Reshaping an antibody interface against an inhibitor I9 domain

The starting design is an antibody Fv that sits across a strand and the neighboring loops of its target, an inhibitor I9 domain-containing protein from Burkholderiales. None of these antibodies has been made or assayed, so every structure and every effect on binding is a prediction.

Target sequence: MTTLTLTFNGLPGEARRALGGLLRRYRSAYFVERSSNEFAVTADEATAAELARQPHWSTRPAPAPAR

Starting design: VH: EVQLVESGAEVKKPGSSVKVSCKASGGSFSNSLFSWVRQAPGQGLEWMGGIIPILGAANYAQKFQGRVTITADRSTSTVYMELSGLRSEDTAVYYCARAENLDGLKTSILWGRGTLVTVSS VL: QSVLTQPPSASGTPGQRVTISCSGSSSNIGNKYVYWYQQLPGTAPKLLIYRNNERPSGVPDRFSGSKSGTSASLAISGLRSEDEADYYCATHGDTPYEMVFGGGTKLTVL

The two are predicted to dock like this:
Amino acid sequence: MTTLTLTFNGLPGEARRALGGLLRRYRSAYFVERSSNEFAVTADEATAAELARQPHWSTRPAPAPAR
Amino acid sequence: EVQLVESGAEVKKPGSSVKVSCKASGGSFSNSLFSWVRQAPGQGLEWMGGIIPILGAANYAQKFQGRVTITADRSTSTVYMELSGLRSEDTAVYYCARAENLDGLKTSILWGRGTLVTVSS
Amino acid sequence: QSVLTQPPSASGTPGQRVTISCSGSSSNIGNKYVYWYQQLPGTAPKLLIYRNNERPSGVPDRFSGSKSGTSASLAISGLRSEDEADYYCATHGDTPYEMVFGGGTKLTVL
């Protein structure tokens, strides 16, 4: 189980349209729209690895919960 | 039609545990984020944690780490929050809230009526 | 202690426009969506505004949201006595699933 931050590298107003393909392909992933160009996605490890390689998106790990 | 029905009010002694349930109907139970938010009398809203049932892993606010456990039962479409080591300051209304995934471009947040938990000796 | 700061109270008379402020930082309001919740006495919170300025179905257009820099505002025009409630701003936190709430504003309609 992994949460990534996805940032769209193009115009912010176009991020949701660009996300449409990811939503259709990764139907078990859970997406949260944090801003016009930034999303959090939670997914299994295999899906997270594929998302980390997506063109037009920058990805980074979400911060771990403080312990 | 999505609805959230929480379990009834509880009175608990300090040091005990409480387990509040949140039964969901309608929509996709498994691919939703269920959150627990509490509100002490006369105070504001405080996020405790959440779970996505299909993905199984819960995440918790730092304040509640070690005392809270959030689980989901997909066969009954029910999410649970268990809080242990109760203290008087845990007296609050406990809300569950549901946010569906962005699939289909829908964004919605629905809240249960809340469950009053009173911690009294 | 809330990272989002709201005035603890606000008031107005019927028909007035009132605003409720929400101050945060560049790490929250500055780069994440703001939400507003209405909580009528004795009831659960109800989503009033999402994505800074959008209204869910059923929320009247006299409620509006705005954001500038690290601050957000909820405006209520044509104030009515039934608008008397607590109002909370909220945003996303940095950790998974995290919700961050303001301290709340009690709106009194005089």

HC and LC mark the antibody's heavy and light chains, and residues without either label belong to the target. Numbering is sequential along each chain.

HC L33, HC I52 and HC N101 gather around Y30 on the target's strand, while HC L102 lies against F31 and F39. HC L55 covers M1, T42 and A43. Further along the strand, LC R51 forms a salt bridge with E33, and LC Y33 follows the stretch from E33 to S36. Each new design is compared with the best so far, called the reference, which at first is the starting design.

The first design combines HC N101R with LC Y33F and scores far above the start. In CDR-H3, the asparagine hydrogen-bonded to the backbone of A29 and F31. The longer arginine bonds to the backbone of L23, Y26 and A29 and lies along L23, R27 and Y30. Its guanidinium group suits a cluster of backbone carbonyls, which may outweigh the like charge of R27 nearby. LC F33 gives up the tyrosine's hydrogen bonds to E33 and S36 but keeps its ring against that loop. Either substitution could be responsible, and both enter the new reference.

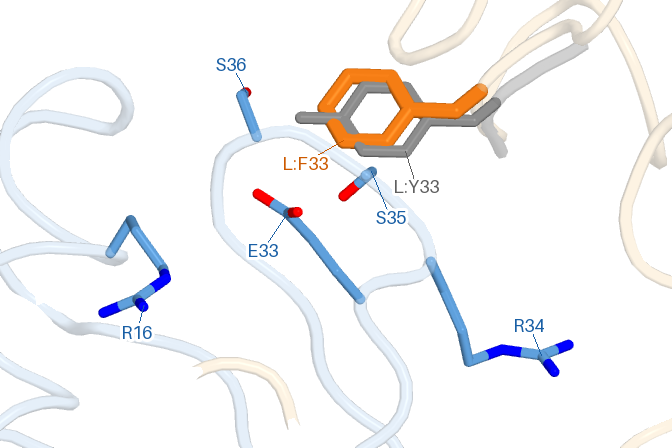
LC Y33F near target R16 and E33 to S36, with the old side chain in gray, the new one in orange and target residues in blue. In every panel, a dashed line is a polar contact in that particular model; the text follows the consensus of the predictions, so the two can differ.

HC I52S with LC Y97I scores far below the reference. HC I52 touched Y30, while LC Y97 rested on V32 and hydrogen-bonded to T42. Serine offers little nonpolar surface, and isoleucine has no hydroxyl for that bond. The variant cannot be placed reliably on the target, so these losses are only plausible explanations.

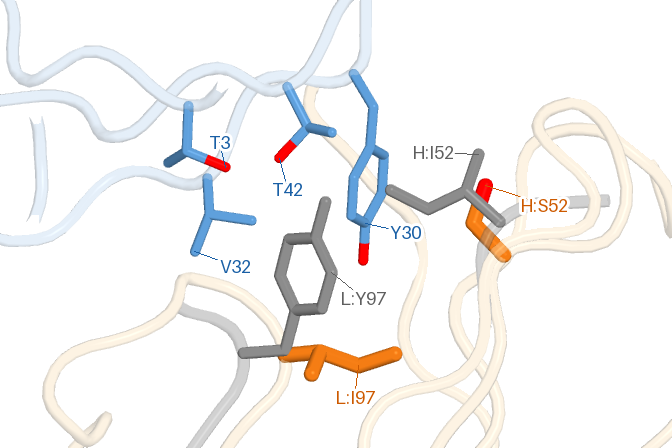
LC Y97I and HC I52S, with target T3, Y30, V32 and T42.

Next come HC A57E, HC E100S, HC L102Y and LC D94N, which together are predicted to weaken binding greatly. The model finds no dependable binding position. Of the replaced residues, HC L102 was the most involved, nestled among L23, F31, E33 and F39, where a larger, more polar tyrosine may fit poorly. HC A57 touched M1 and the other two only grazed the target, but any of them could contribute.

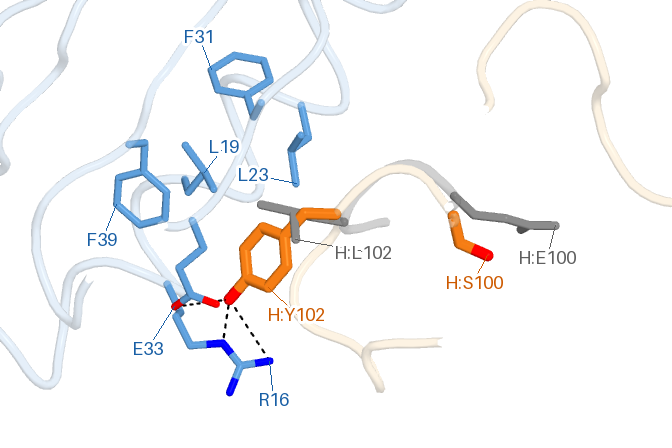
HC L102Y and HC E100S, with target R16, L19, L23, F31, E33 and F39.

A design carrying HC N31E, HC L102F, LC F33N and LC R51H also lands far below the reference. HC E31 gains a salt bridge with R27, but LC H51 loses the one arginine made with E33. HC F102 touches L19 in place of L23 and drops the backbone hydrogen bond to R16. LC N33 keeps only a bond to the backbone of E33, where the ring had covered the loop. The new charge pair apparently cannot make up for the rest.

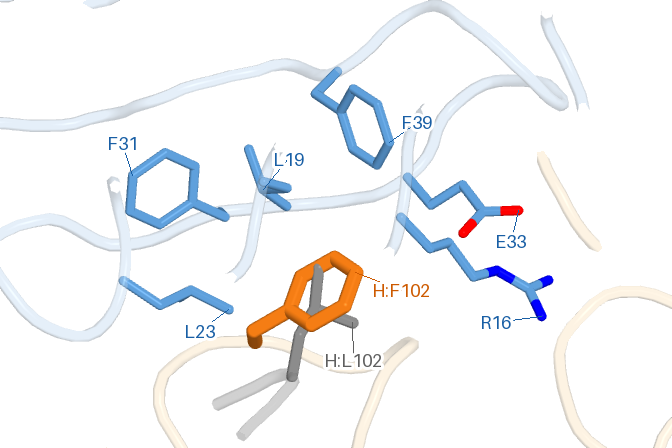
HC L102F, with target R16, L19, L23, F31, E33 and F39.

Pairing HC R101S with LC F33Y is predicted to weaken binding sharply, and the placement of the antibody becomes uncertain. Serine is too short to reproduce the arginine's reach to the backbone of L23, Y26 and A29. It is the likelier cause, since the LC tyrosine sat well enough in the starting complex, though this pair does not separate them.

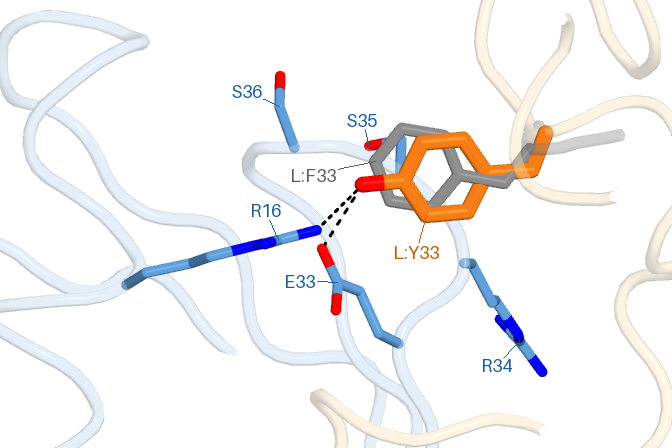
LC F33Y, with target R16, E33, R34, S35 and S36.

HC I54R, on its own, scores above the reference. Both isoleucine and arginine rest against S28 from CDR-H2, while HC L55 loses touch with A43 and HC R101 with Y30. The contacts do not explain the gain, although a flexible, polar side chain may suit this polar loop. The design becomes the reference.

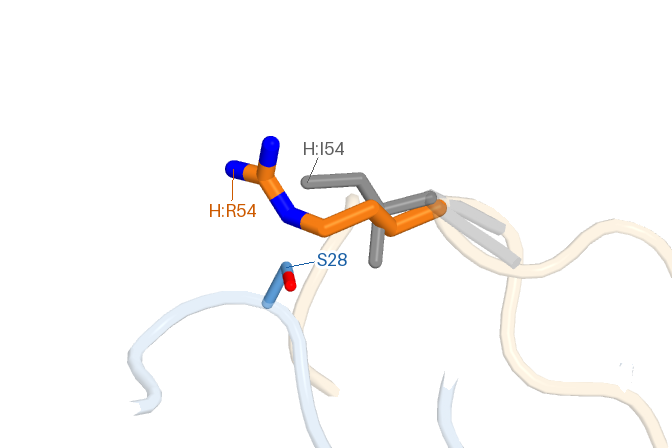
HC I54R beside target S28.

The single substitution HC D103N is predicted to weaken binding. The aspartate lay against L23, whereas the asparagine makes no lasting contact. Next door, HC L102 loses F39 and its backbone bond to R16, and a new salt bridge between LC E54 and R16 does not rescue the design. The two side chains are nearly the same shape, so the charge may help position CDR-H3.

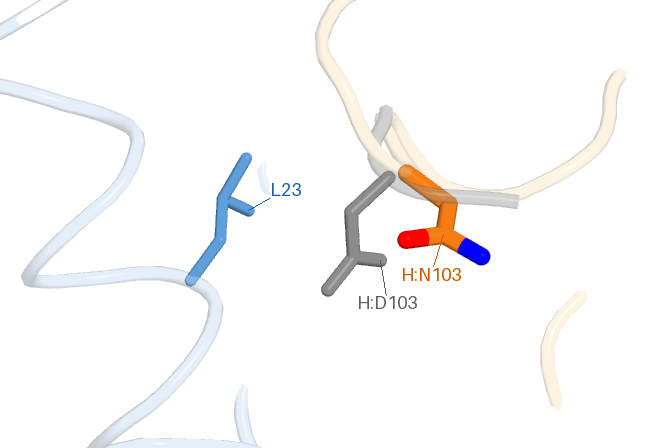
HC D103N beside target L23.

With HC R101N, LC F33L, LC R51T and LC D94E, the design scores below the reference. HC N101 returns to its original bonds with A29 and F31 and no longer reaches L23 or Y26. LC T51 is too short and too neutral to replace the salt bridge with E33. LC L33 keeps most of the ring's contacts except S36, and LC E94 stays as peripheral as the aspartate. The two lost arginines are the natural suspects.

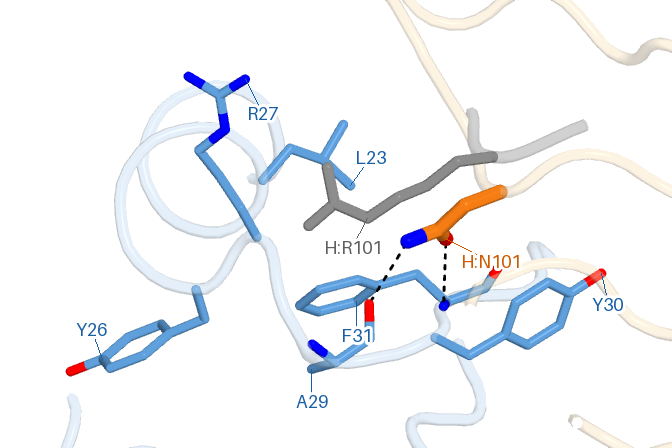
HC R101N, with target L23, Y26, R27, A29, Y30 and F31.

HC R54Q plus HC E100I falls far below the reference. The glutamine only brushes S28, and the isoleucine loses the glutamate's faint contact with Y30. More changes on either side of HC position 100: HC A99 loses its backbone hydrogen bond to Y30, and HC R101 its bonds to L23 and Y26. A branched side chain may distort CDR-H3 here, though its effect cannot be separated from that of the glutamine.

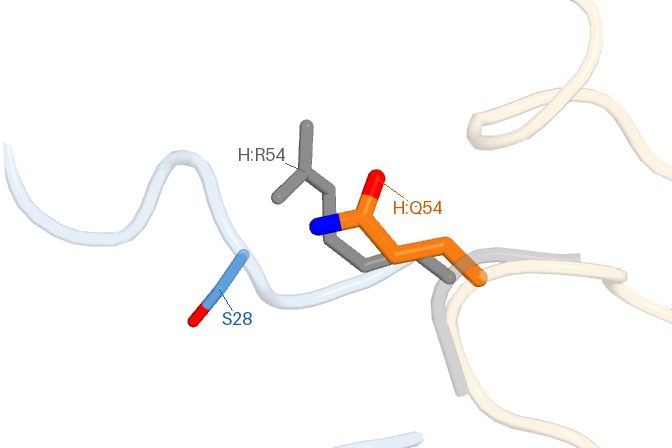
HC R54Q beside target S28.

Combining HC A57S, LC N31S, LC H92Y and LC Y97H is predicted to weaken binding substantially. Both serines remain at the fringe. In CDR-L3, LC Y92 adds contact with V32 but loses the histidine's hydrogen bond to the backbone of E33. The smaller LC H97 still bonds to T42 but no longer reaches Y30. HC R101 also slips away from L23, Y26 and R27, which suggests that the disturbance spreads across the interface.

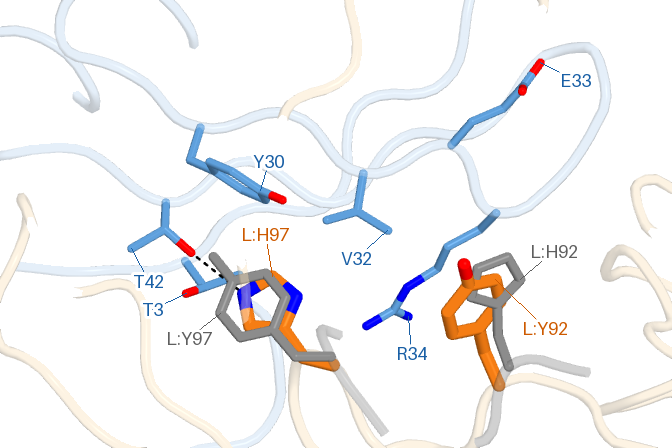
LC Y97H and LC H92Y, with target T3, Y30, V32, E33, R34 and T42.

HC L33V alone scores far below the reference. The valine in CDR-H1 still touches Y30 and even adds a backbone hydrogen bond to it, and HC N31 and HC R54 gain bonds nearby. HC R101, however, loses its hold on L23. One reading is that the shorter side chain lets the target settle differently, at the expense of the CDR-H3 fit. More hydrogen bonds need not mean a better design.

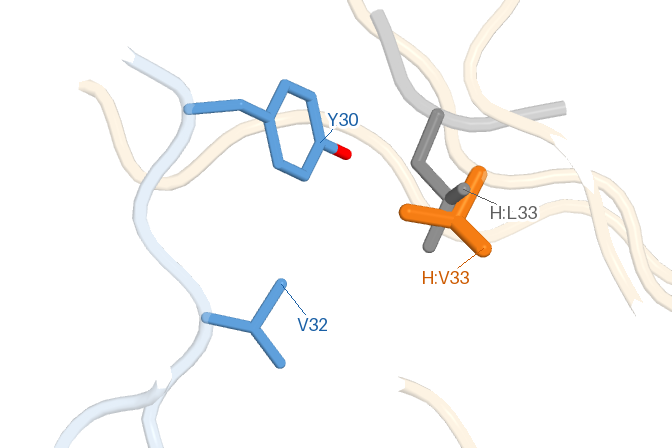
HC L33V, with target Y30 and V32.

For HC S32N with LC D94G, the prediction is weaker binding. HC position 32 only skims Y30 with either residue, and LC G94 stays near R34 while losing a faint contact with P63. HC L102 loses its bond to R16, and HC D103 leaves L23. The direct contacts explain little, although glycine could loosen CDR-L3.

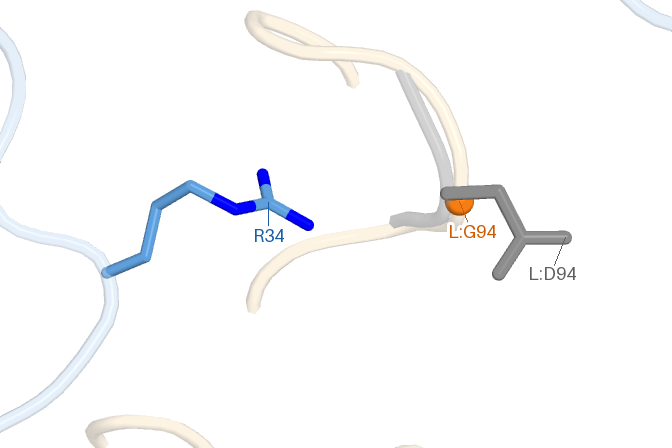
LC D94G beside target R34.

LC F33N, this time by itself, scores below the reference. The asparagine hydrogen-bonds to both the side chain and backbone of E33 and keeps the backbone pairing with R34, but it leaves S35 and S36 uncovered. HC L102 also loses contact with L23 and E33. Polar as this target loop is, it seems better served by a broad ring than by a small amide.

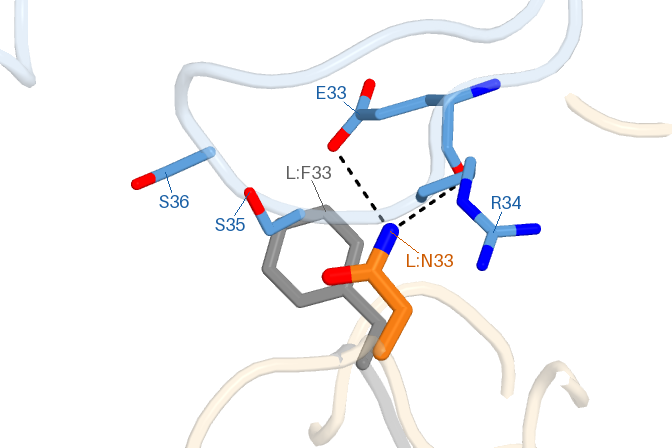
LC F33N, with target E33, R34, S35 and S36.

Introducing HC R54P is predicted to weaken binding. The arginine rested against S28, while proline makes no sustained contact with the target. Proline lacks the reach, and its rigid backbone may also strain CDR-H2.

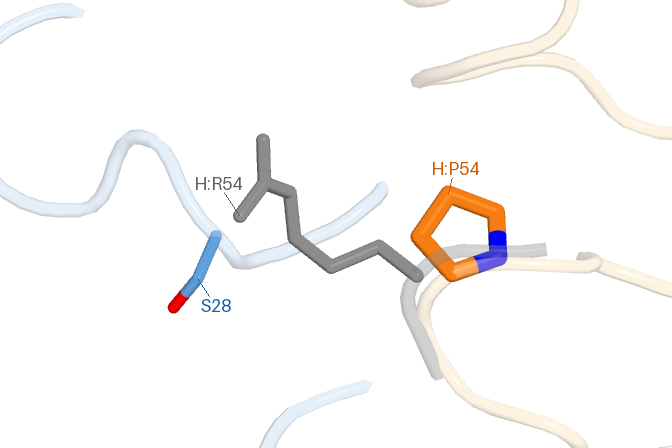
HC R54P beside target S28.

Taken alone, HC L102F scores below the reference. Leucine fitted against L23, F31 and F39, but phenylalanine leaves all of them, touching R16 and L19 and retaining E33. HC R101 and HC D103 lose L23 as well. Every design with a ring here has scored lower, which suggests that this hydrophobic recess prefers the compact shape of leucine.

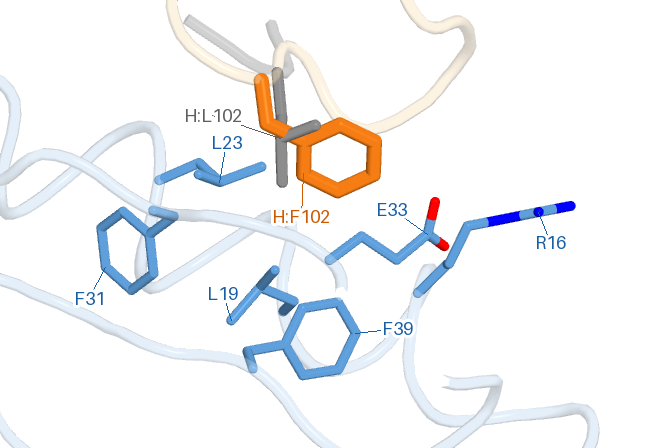
HC L102F, with target R16, L19, L23, F31, E33 and F39.

The combination of HC L55F, HC L105D, LC N31S and LC P96W is predicted to strengthen binding. HC F55 adds A43 to the leucine's contacts with M1 and T42. HC D105 forms a salt bridge with R16, where the leucine had no stable contact, putting a negative charge beside a target arginine that also lies near LC R51. LC W96 gives up the proline's contacts with A40 and A62, but hydrogen-bonds to T3 and, through its backbone, to R34 and P63. LC S31 stays marginal. No substitution can be credited individually, and all four pass into the new reference.

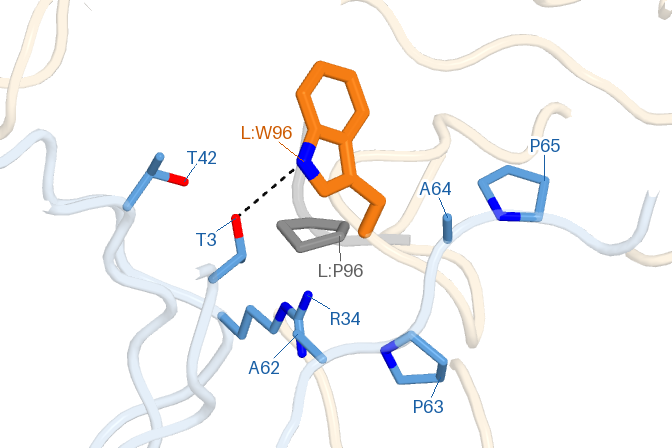
LC P96W, with target T3, R34, T42 and A62 to P65.

HC I52R with LC F33K scores far below that reference and yields no trustworthy complex. HC I52 sat against Y30 and T42, a spot that may not accommodate a long, charged side chain. The lysine replaces the ring along E33 to S36 and could bring a positive charge close to R34. Either may be disruptive.

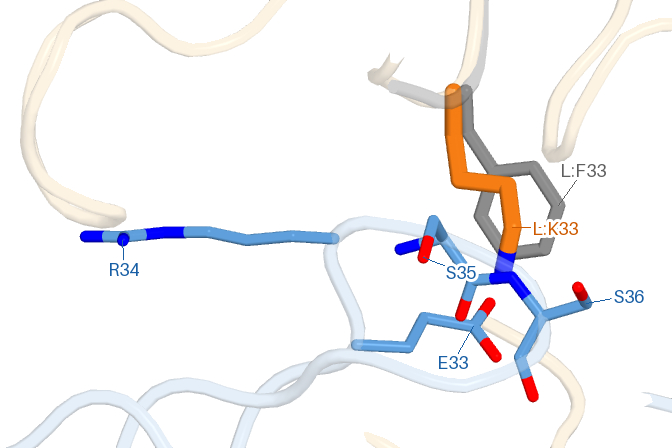
LC F33K, with the variant overlaid on the earlier design's pose beside target E33, R34, S35 and S36.

The best design overall carries HC I54R, HC L55F, HC N101R and HC L105D, along with LC N31S, LC Y33F and LC P96W. It scores far above the start, and its interface is predicted with confidence.

Final design: VH: EVQLVESGAEVKKPGSSVKVSCKASGGSFSNSLFSWVRQAPGQGLEWMGGIIPRFGAANYAQKFQGRVTITADRSTSTVYMELSGLRSEDTAVYYCARAERLDGDKTSILWGRGTLVTVSS VL: QSVLTQPPSASGTPGQRVTISCSGSSSNIGSKFVYWYQQLPGTAPKLLIYRNNERPSGVPDRFSGSKSGTSASLAISGLRSEDEADYYCATHGDTWYEMVFGGGTKLTVL

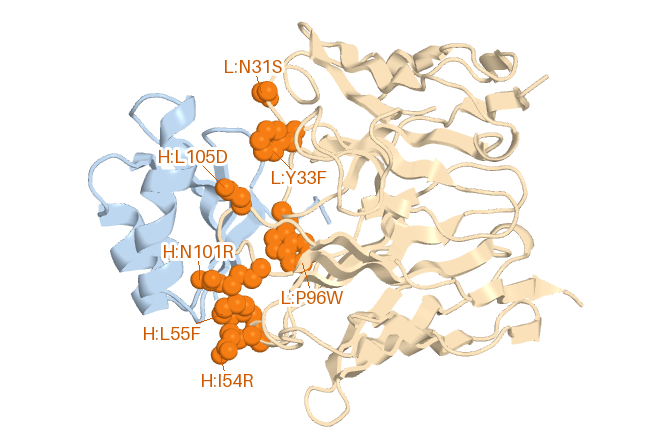
The whole final complex, with the target in pale blue, the antibody in pale orange and side chains that differ from the start as orange spheres.

The predictions favor a binder that encloses the strand from Y30 to E33 with closely fitted side chains. Single substitutions give the clearest evidence: leucine at HC 33 against Y30, leucine at HC 102 against L23, F31 and F39, phenylalanine at LC 33 along E33 to S36, arginine at HC 54 beside S28, and aspartate at HC 103. Combined substitutions also support arginine at HC 101 for the backbone around L23 to A29, isoleucine at HC 52 and tyrosine at LC 97 near Y30 and T42, and histidine at LC 92 for the backbone of E33. The best design further pairs LC R51 with E33 and HC D105 with R16, and sets large rings at HC 55 and LC 96 against the target's N-terminal end.

The changes to avoid, by these predictions, are shortening HC L33, putting a ring at HC 102, neutralizing HC D103, placing proline at HC 54 and trading the LC 33 ring for a small polar group. An added hydrogen bond or salt bridge tends not to pay when it comes with a poorer fit around L23 and the central strand.